Scientist: How does a binder grip a surface where an acidic loop sits beside nonpolar strand residues? Charged groups give up water reluctantly, while nonpolar ones favor burial. The target is an LSM domain-containing protein from Paenibacillus: MEKQEIFMKGYINKVIKITFLDNLYVTGMYVDYYYSNNVIVLVPEDGHDDARLLIPLSAIKTIARWLH

The binder starts as this nanobody: EVQLVESGGGLVQPGGSLRLSCAASGFTFEYYAMYWVRQAPGKGLEWVASIYRFRGITYYVDSVKGRFTISRDNAKKSLYLQMNSLRAEDTAVYYCARRGASFSRPSDLEGLLAYRGQGTLVTVSS

In silico complex, binder last:
């Protein structure tokens, strides 16, 4: 039986900072991960109640906890 | 225009309580994380607490954990800070704050000061 762990499981439901390859960044809550295309699902810090960002790992330079 | 107006400060004895309020206008309040920051006399700004638009998510600087509670009322466009068990070191001007736009330079903490009010003074003294 195949076991799949959520990428960076310890950060699920935590507010994180994702820095992109061009050094721009977003903050938000890490809520899900899609294995099929290696995508982080982020509820952004700002935006509509329904707002979600689907961020492929390939666009990411760094991920860190955002503790503010 | 974004406006934030703090109130509720005053003089209180050590061990006392105060409740700070912040009235927000000029933006869609419920779409933004909100923050309390403070500045003690002769010192720099210190982040105190954050409340995110995600229900149940708050953060506090270690020195206020268990004593302060941040809350918001999206219908009233208001942010609050309940301060209990106040200490002399809590003496400061308290500011309600909203971050500026993301997707900018990696100077994270300066973004917390993009929009703030005039502040409300809290003095904790015997």
């Amino acid at each position: 039986m195949e076991k799949q762990e959520i990428f960076m499981k310890g950060y699920i439901n935590k507010v994180i900072k994702i820095t992109f390859l061009d050094n721009l960044y977003v903050t938000g809550m890490y809520v899900d991960y899609y294995y099929s295309n290696n995508v982080i699902v982020l509820v952004p810090e700002d935006g509509h109640d329904d707002a979600r960002l689907l961020i492929p790992l390939s666009a990411i330079k760094t991920i860190a906890r955002w503790l503010h | 225009e974004v406006q934030l107006v703090e109130s509720g400060g005053g003089l209180v004895q050590p061990g006392g309580s105060l409740r700070l309020s912040c009235a927000a206008s000029g933006f869609t309040f419920e779409y933004y994380a909100m923050y309390w920051v403070r500045q003690a006399p002769g010192k720099g700004l210190e982040w105190v607490a954050s409340i995110y638009r995600f229900r149940g998510i708050t953060y506090y600087v270690d020195s206020v954990k268990g004593r302060f509670t941040i809350s918001r009322d999206n219908a009233k466009k208001s942010l609050y800070l309940q301060m209990n068990s106040l200490r002399a070191e809590d003496t400061a001007v308290y500011y309600c704050a909203r971050r500026g736009a993301s997707f900018s330079r990696p100077s994270d903490l300066e973004g917390l000061l993009a929009y703030r009010g005039q502040g409300t003074l809290v003095t904790v003294s015997s």

Colleague: All the structures and binding effects here are computed, not measured. Numbering runs sequentially along each chain, without an antibody scheme. Each variant changes the current lead, initially the starting nanobody, and is compared with it.

Scientist: Binder Tyr31, in CDR1, rests against target Gly47 and His48 and shares a backbone hydrogen bond with that glycine. Should I expect Tyr31→Asp to boost binding?

Colleague: No, expect no change, so Tyr31 stays. The variant's placement is uncertain, but aspartate could supply the same backbone bond, which may matter more than the ring.

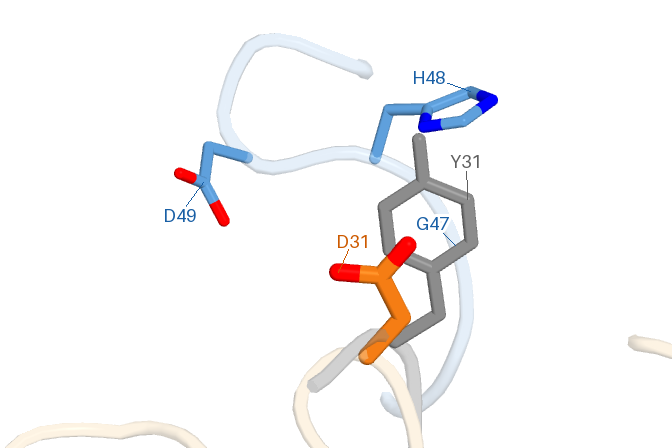
Tyr31→Asp, with the old side chain gray, the new one orange, and target Gly47, His48 and Asp49 blue. The close-ups each come from a single predicted structure, whose polar contacts are dashed; a bond that most other predictions lack is treated as absent in the text.

Scientist: Binder Tyr35, also in CDR1, hydrogen-bonds to target Glu45. What does Tyr35→Asn do to the strength of the complex?

Colleague: It is predicted to weaken it. No reliable structure emerges, but asparagine is probably too short to reach the carboxylate.

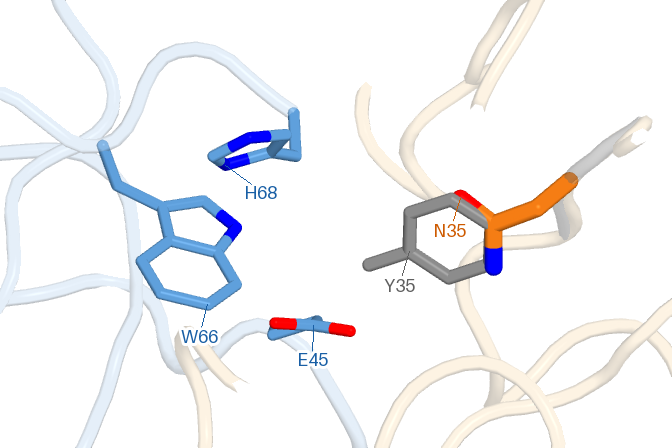
Tyr35→Asn overlaid on the lead's pose, near target Glu45, Trp66 and His68.

Scientist: In CDR2, Phe54 covers target Val15, Gly28, Met29, Val43 and Pro44. Is binding gained or reduced with Phe54→Ile?

Colleague: Reduced, by prediction. The new contacts are uncertain. Isoleucine is still nonpolar, but its branched shape may cover this broad patch less well than a flat ring.

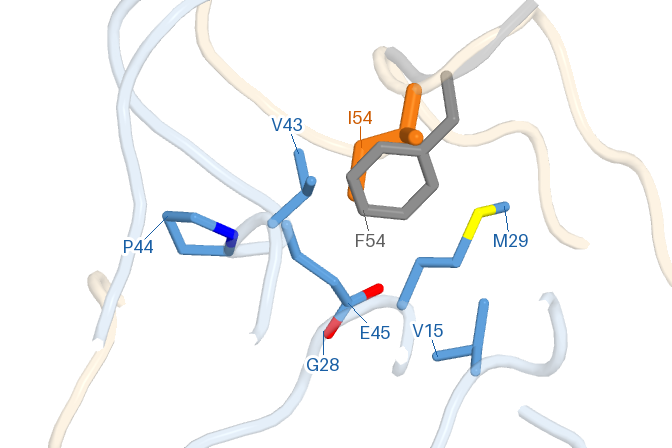
Phe54→Ile beside target Val15, Met29, Val43 and Pro44.

Scientist: Tyr52 in CDR2 touches target Val15, Glu45, Trp66 and His68, hydrogen-bonding to the tryptophan and the histidine's backbone. If Tyr52→Glu went in, would the complex be more or less stable?

Colleague: Less stable, as modelled, with no dependable pose. Glutamate likely sacrifices ring packing while bringing negative charge close to target Glu45.

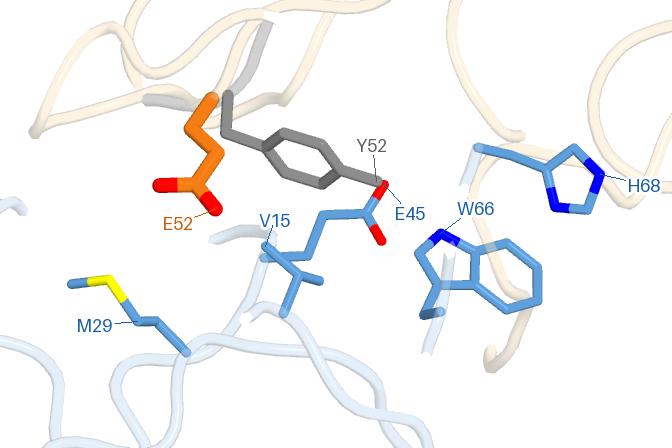
Tyr52→Glu overlaid on the lead's pose, near target Val15, Glu45, Trp66 and His68.

Scientist: Tyr32 in CDR1 leans on target Asp46. Is the Tyr32→Ala variant a stronger binder than the current lead?

Colleague: No, it is predicted to be weaker. Its geometry is unresolved, but a methyl group presumably cannot replace the ring against the acidic loop.

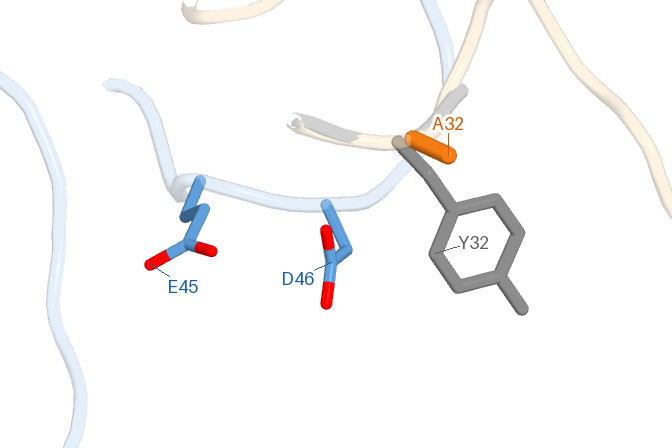
Tyr32→Ala overlaid on the lead's pose, near target Glu45 and Asp46.

Scientist: Binder Tyr35 bonds to target Glu45, and Phe103 in CDR3 contacts target Phe20 and Val26. Should I expect Tyr35→Thr with Phe103→Leu to boost binding?

Colleague: No, expect a decline. The smaller residues could cost a hydrogen bond and nonpolar contact, but there is no trustworthy structure, and neither change can be blamed alone.

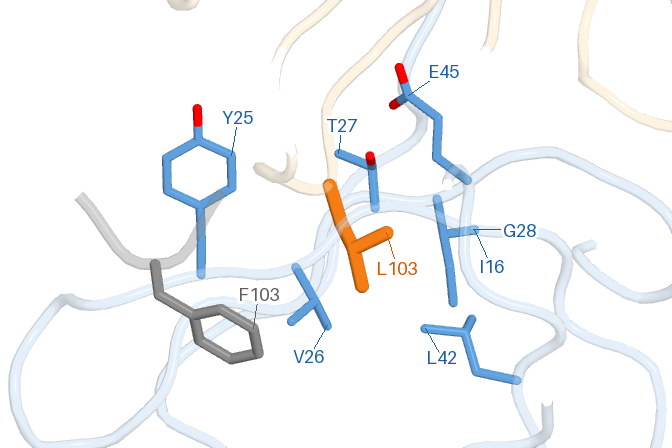
Phe103→Leu overlaid on the lead's pose, near target Tyr25, Val26 and Thr27.

Scientist: Back to binder Tyr31 and its backbone bond with target Gly47. What does Tyr31→Pro do to the complex?

Colleague: It weakens it in the prediction, leaving the pose uncertain. Unlike aspartate, proline lacks a backbone NH and restricts the loop's shape, and either could disturb that bond.

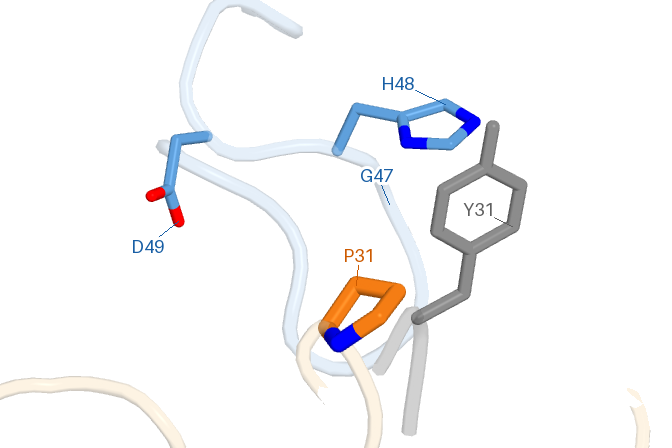
Tyr31→Pro beside target Gly47, His48 and Asp49.

Scientist: Ser102 in CDR3 only grazes target Tyr25. Is binding gained or reduced with Ser102→Arg?

Colleague: Gained, by prediction, and this becomes the current lead. Arginine reaches target Val26, Pro44 and Asp46, forming a salt bridge with the aspartate and a hydrogen bond to its backbone. A long stem with a positive tip seems well suited to this mixed surface.

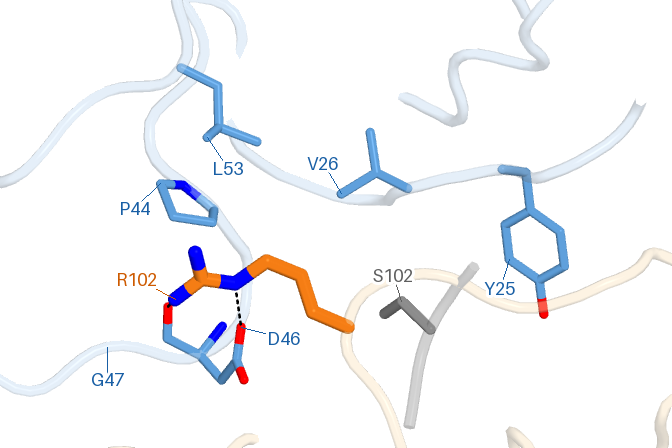
Ser102→Arg beside target Val26, Pro44 and Asp46.

Scientist: Ser50 in CDR2 hydrogen-bonds to the backbone of target His68. With Ser50→Leu, would the complex be more or less stable?

Colleague: Less stable, as computed. Leucine touches target Leu67 but cannot make that bond. Despite some new contacts nearby, binder Trp47 loses target His68, and binder Tyr52 loses target Trp66. The bulk probably displaces the target's tail, and Ser50 stays.

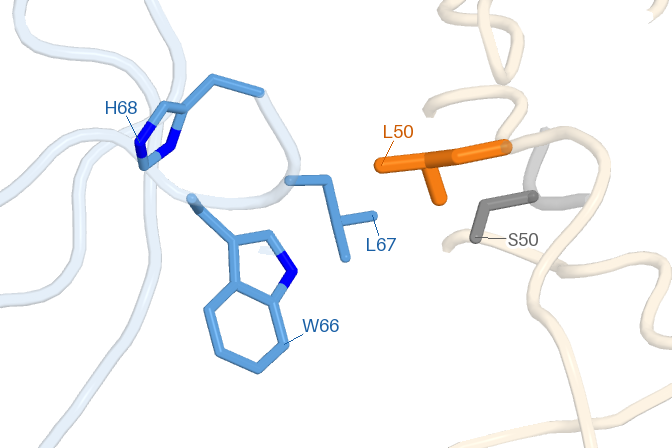
Ser50→Leu beside target Trp66, Leu67 and His68.

Scientist: Ala33 in CDR1 sits against target Glu45. Is the Ala33→Ser variant a stronger binder than the current lead?

Colleague: Yes, it is predicted to be stronger, so Ser33 joins Arg102 in the lead. Serine itself only brushes the glutamate, while binder Arg53 gains contact with target Gly47 and a bond to the backbone of target His48. Some packing elsewhere is lost, so the contacts offer no clear explanation.

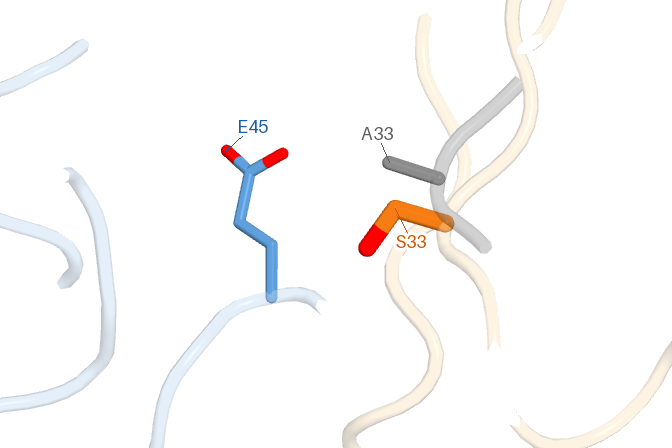
Ala33→Ser beside target Glu45.

Scientist: Binder Ser33 skims target Glu45, while binder Tyr52 bonds to target Trp66 and His68. Should I expect Ser33→Gln with Tyr52→Asn to boost binding?

Colleague: No, expect a steep decline, with no reliable pose. Glutamine may crowd the loop, and asparagine lacks the ring, but their effects cannot be separated.

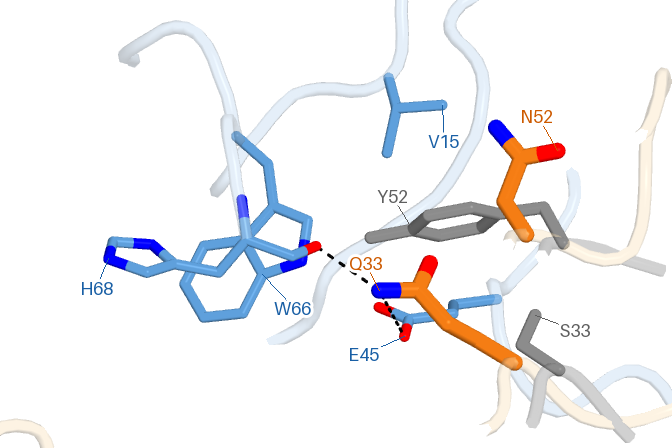
Ser33→Gln and Tyr52→Asn beside target Val15, Glu45, Trp66 and His68.

Scientist: Arg53 in CDR2 hydrogen-bonds to the target backbone at Pro44, Glu45, Gly47 and His48, as binder Ser50 does at target His68. What do Ser50→Gln and Arg53→Ser together do to the complex?

Colleague: They are predicted to weaken it greatly. The structure is uncertain. Losing arginine's bonds is a plausible cause, though glutamine's bulk could contribute.

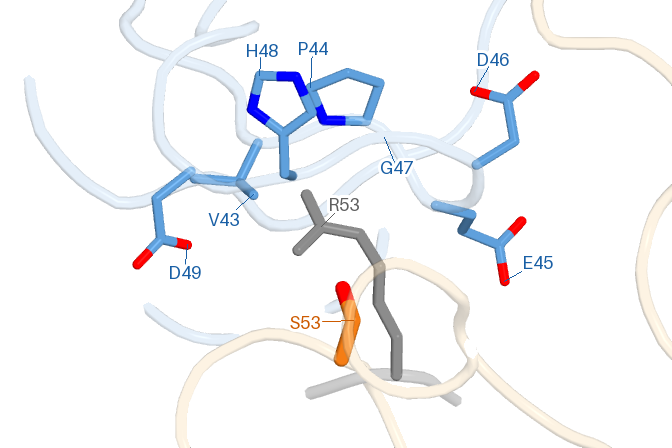
Arg53→Ser beside the target stretch from Val43 to Asp49.

Scientist: Is binding gained or reduced with Arg53→Thr alone, replacing that same loop-gripping arginine?

Colleague: Sharply reduced, by prediction. Threonine scarcely reaches target Glu45 and Gly47, and binder Tyr59 loses its bond to target Arg65. This single change suggests that arginine's length and multiple hydrogen-bond donors anchor the loop.

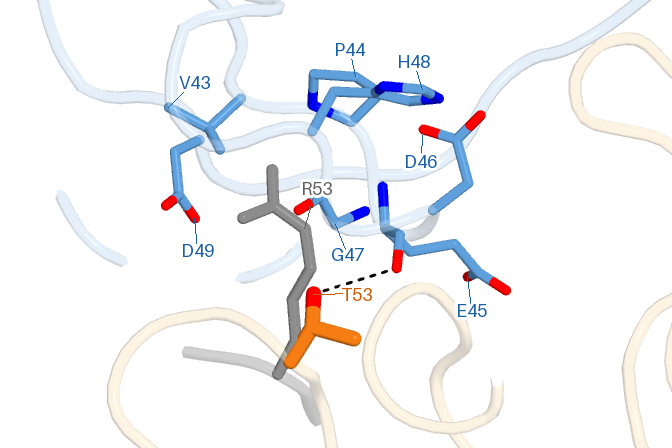
Arg53→Thr beside the target stretch from Val43 to Asp49.

Scientist: Arg105 in CDR3 makes only glancing contact with target Leu24 and Tyr25. With Arg105→Gly, would the complex be more or less stable?

Colleague: Less stable, as modelled. Glycine's contacts are also marginal, while binder Pro106 loses its packing with target Asn23, and binder Phe54 with target Gly28. Glycine's flexibility may loosen CDR3.

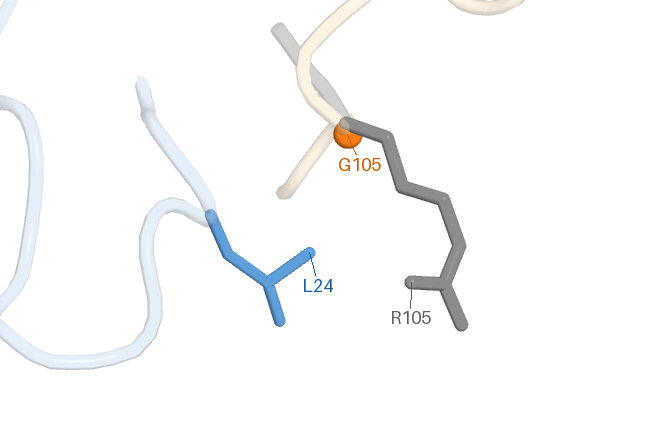
Arg105→Gly beside target Leu24.

Scientist: Ser104 in CDR3 lies against target Tyr25, their backbones hydrogen-bonded. Is the Ser104→Leu variant a stronger binder than the current lead?

Colleague: No, it is predicted to be equivalent, so Ser104 stays. Leucine keeps both interactions, with gains and losses elsewhere. A backbone bond probably depends little on this side chain.

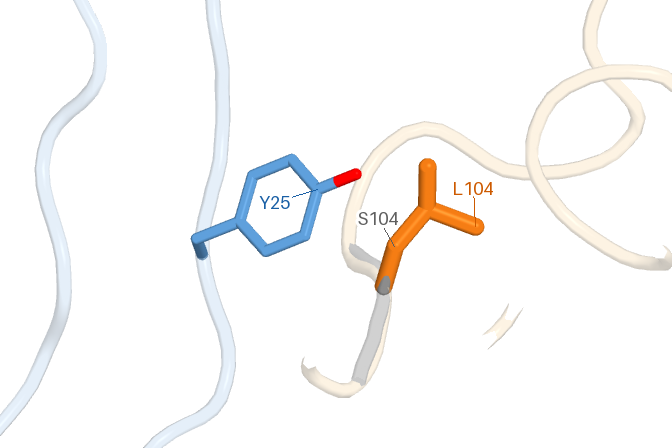
Ser104→Leu beside target Tyr25.

Scientist: Leu109 in CDR3 has no consistent target contact in the current lead. Should I expect Leu109→Ile to boost binding?

Colleague: No, expect no change. Isoleucine finds no lasting contact either, which likely explains the tie, and Leu109 stays.

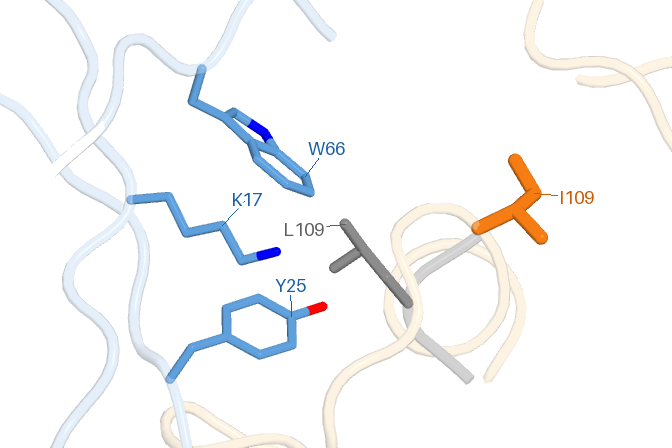
Leu109→Ile with target Lys17, Tyr25 and Trp66.

Scientist: In CDR1, Glu30 has no regular target partner, and Tyr35 bonds to target Glu45. What do Glu30→Arg and Tyr35→Arg do to the strength of the complex?

Colleague: They are predicted to strengthen it greatly, and both enter the lead. Binder Arg30 forms a salt bridge with target Asp49. Binder Arg35 forms one with target Glu45 and bonds to the backbone of target His68. Long, positive side chains plausibly complement the acidic loop, though neither change can take sole credit.

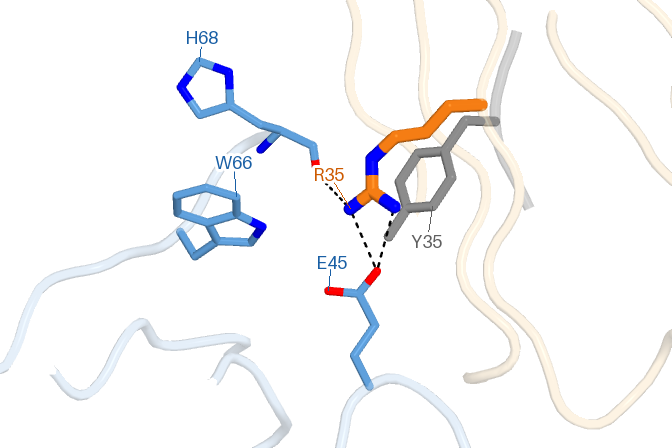
Tyr35→Arg beside target Glu45, Trp66 and His68.

Scientist: Binder Tyr52 still touches target Val15 and Glu45 and bonds to target Trp66 and His68. With Tyr52→His, would the complex be more or less stable?

Colleague: About equally stable, as computed, so Tyr52 stays. Histidine loses the tryptophan bond but keeps contact with target Val15 and Glu45 and the bond to target His68's backbone. A polar ring apparently suffices where glutamate does not.

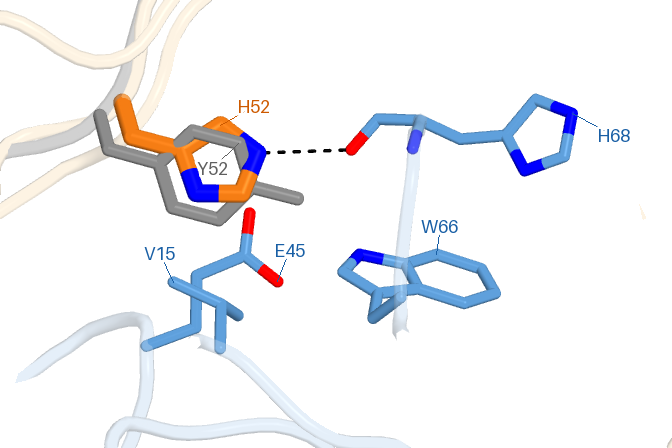
Tyr52→His beside target Val15, Glu45, Trp66 and His68.

Scientist: Binder Tyr31 contacts target Gly47 and His48. Binder Arg102 now touches target Val26, Pro44 and Leu53 and bonds to target Asp46's backbone. Is the variant with Tyr31→Leu and Arg102→Tyr a stronger binder than the current lead?

Colleague: No, it is predicted to be weaker. Leucine keeps the backbone bond to target Gly47 but loses target His48, and tyrosine retains only target Pro44. Binder Ser33 and Arg53 each lose a hydrogen bond too. Removing arginine may loosen the hold on the loop, but either change could contribute.

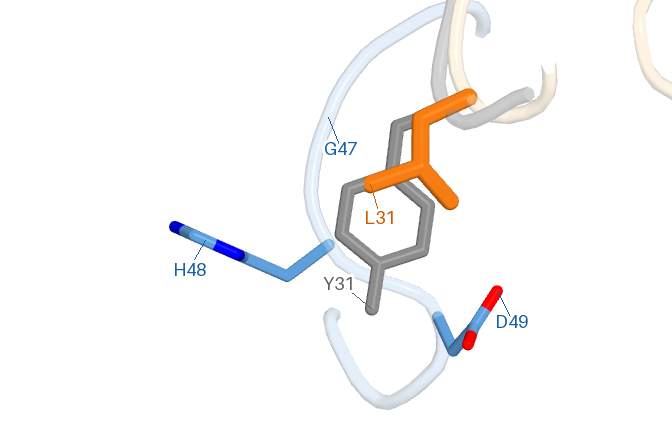
Tyr31→Leu beside target Gly47, His48 and Asp49.

Scientist: Which design comes out best overall?

Colleague: The one carrying Glu30→Arg, Ala33→Ser, Tyr35→Arg and Ser102→Arg. It is predicted to bind far better than the start, with a confidently modelled interface: EVQLVESGGGLVQPGGSLRLSCAASGFTFRYYSMRWVRQAPGKGLEWVASIYRFRGITYYVDSVKGRFTISRDNAKKSLYLQMNSLRAEDTAVYYCARRGARFSRPSDLEGLLAYRGQGTLVTVSS

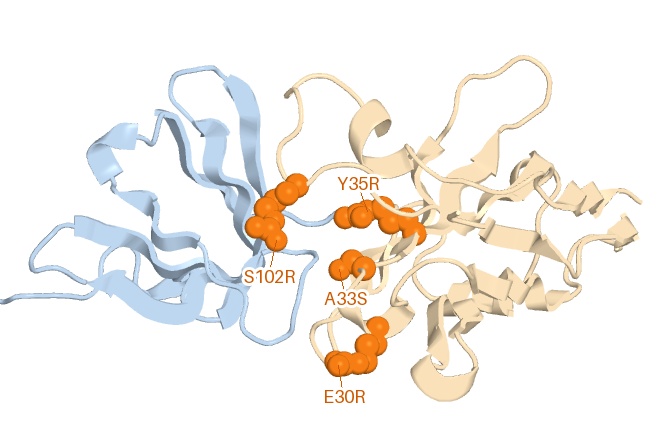
The final complex, with the target pale blue, the binder pale orange, and side chains that differ from the start as orange spheres.

Scientist: So what does this target want from a binder?

Colleague: The predictions favor long, positive hydrogen-bond donors around the target loop from Glu45 to Asp49. Binder Arg53 and Arg102 are each supported by single changes, and Arg30 and Arg35 as a pair. Between them, they engage both carboxylates and backbone.

The predictions also favor rings on the binder: Phe54 over the nonpolar strand patch, Tyr32 against the loop, and tyrosine or histidine at 52. Small, polar serine suits 33 and 50, while 104 and 109 tolerate the replacements tried.

They disfavor short side chains at 35 or 53, an acid at 52, bulk at 50, and changes likely to disturb the binder's loops, such as proline at 31 or glycine at 105.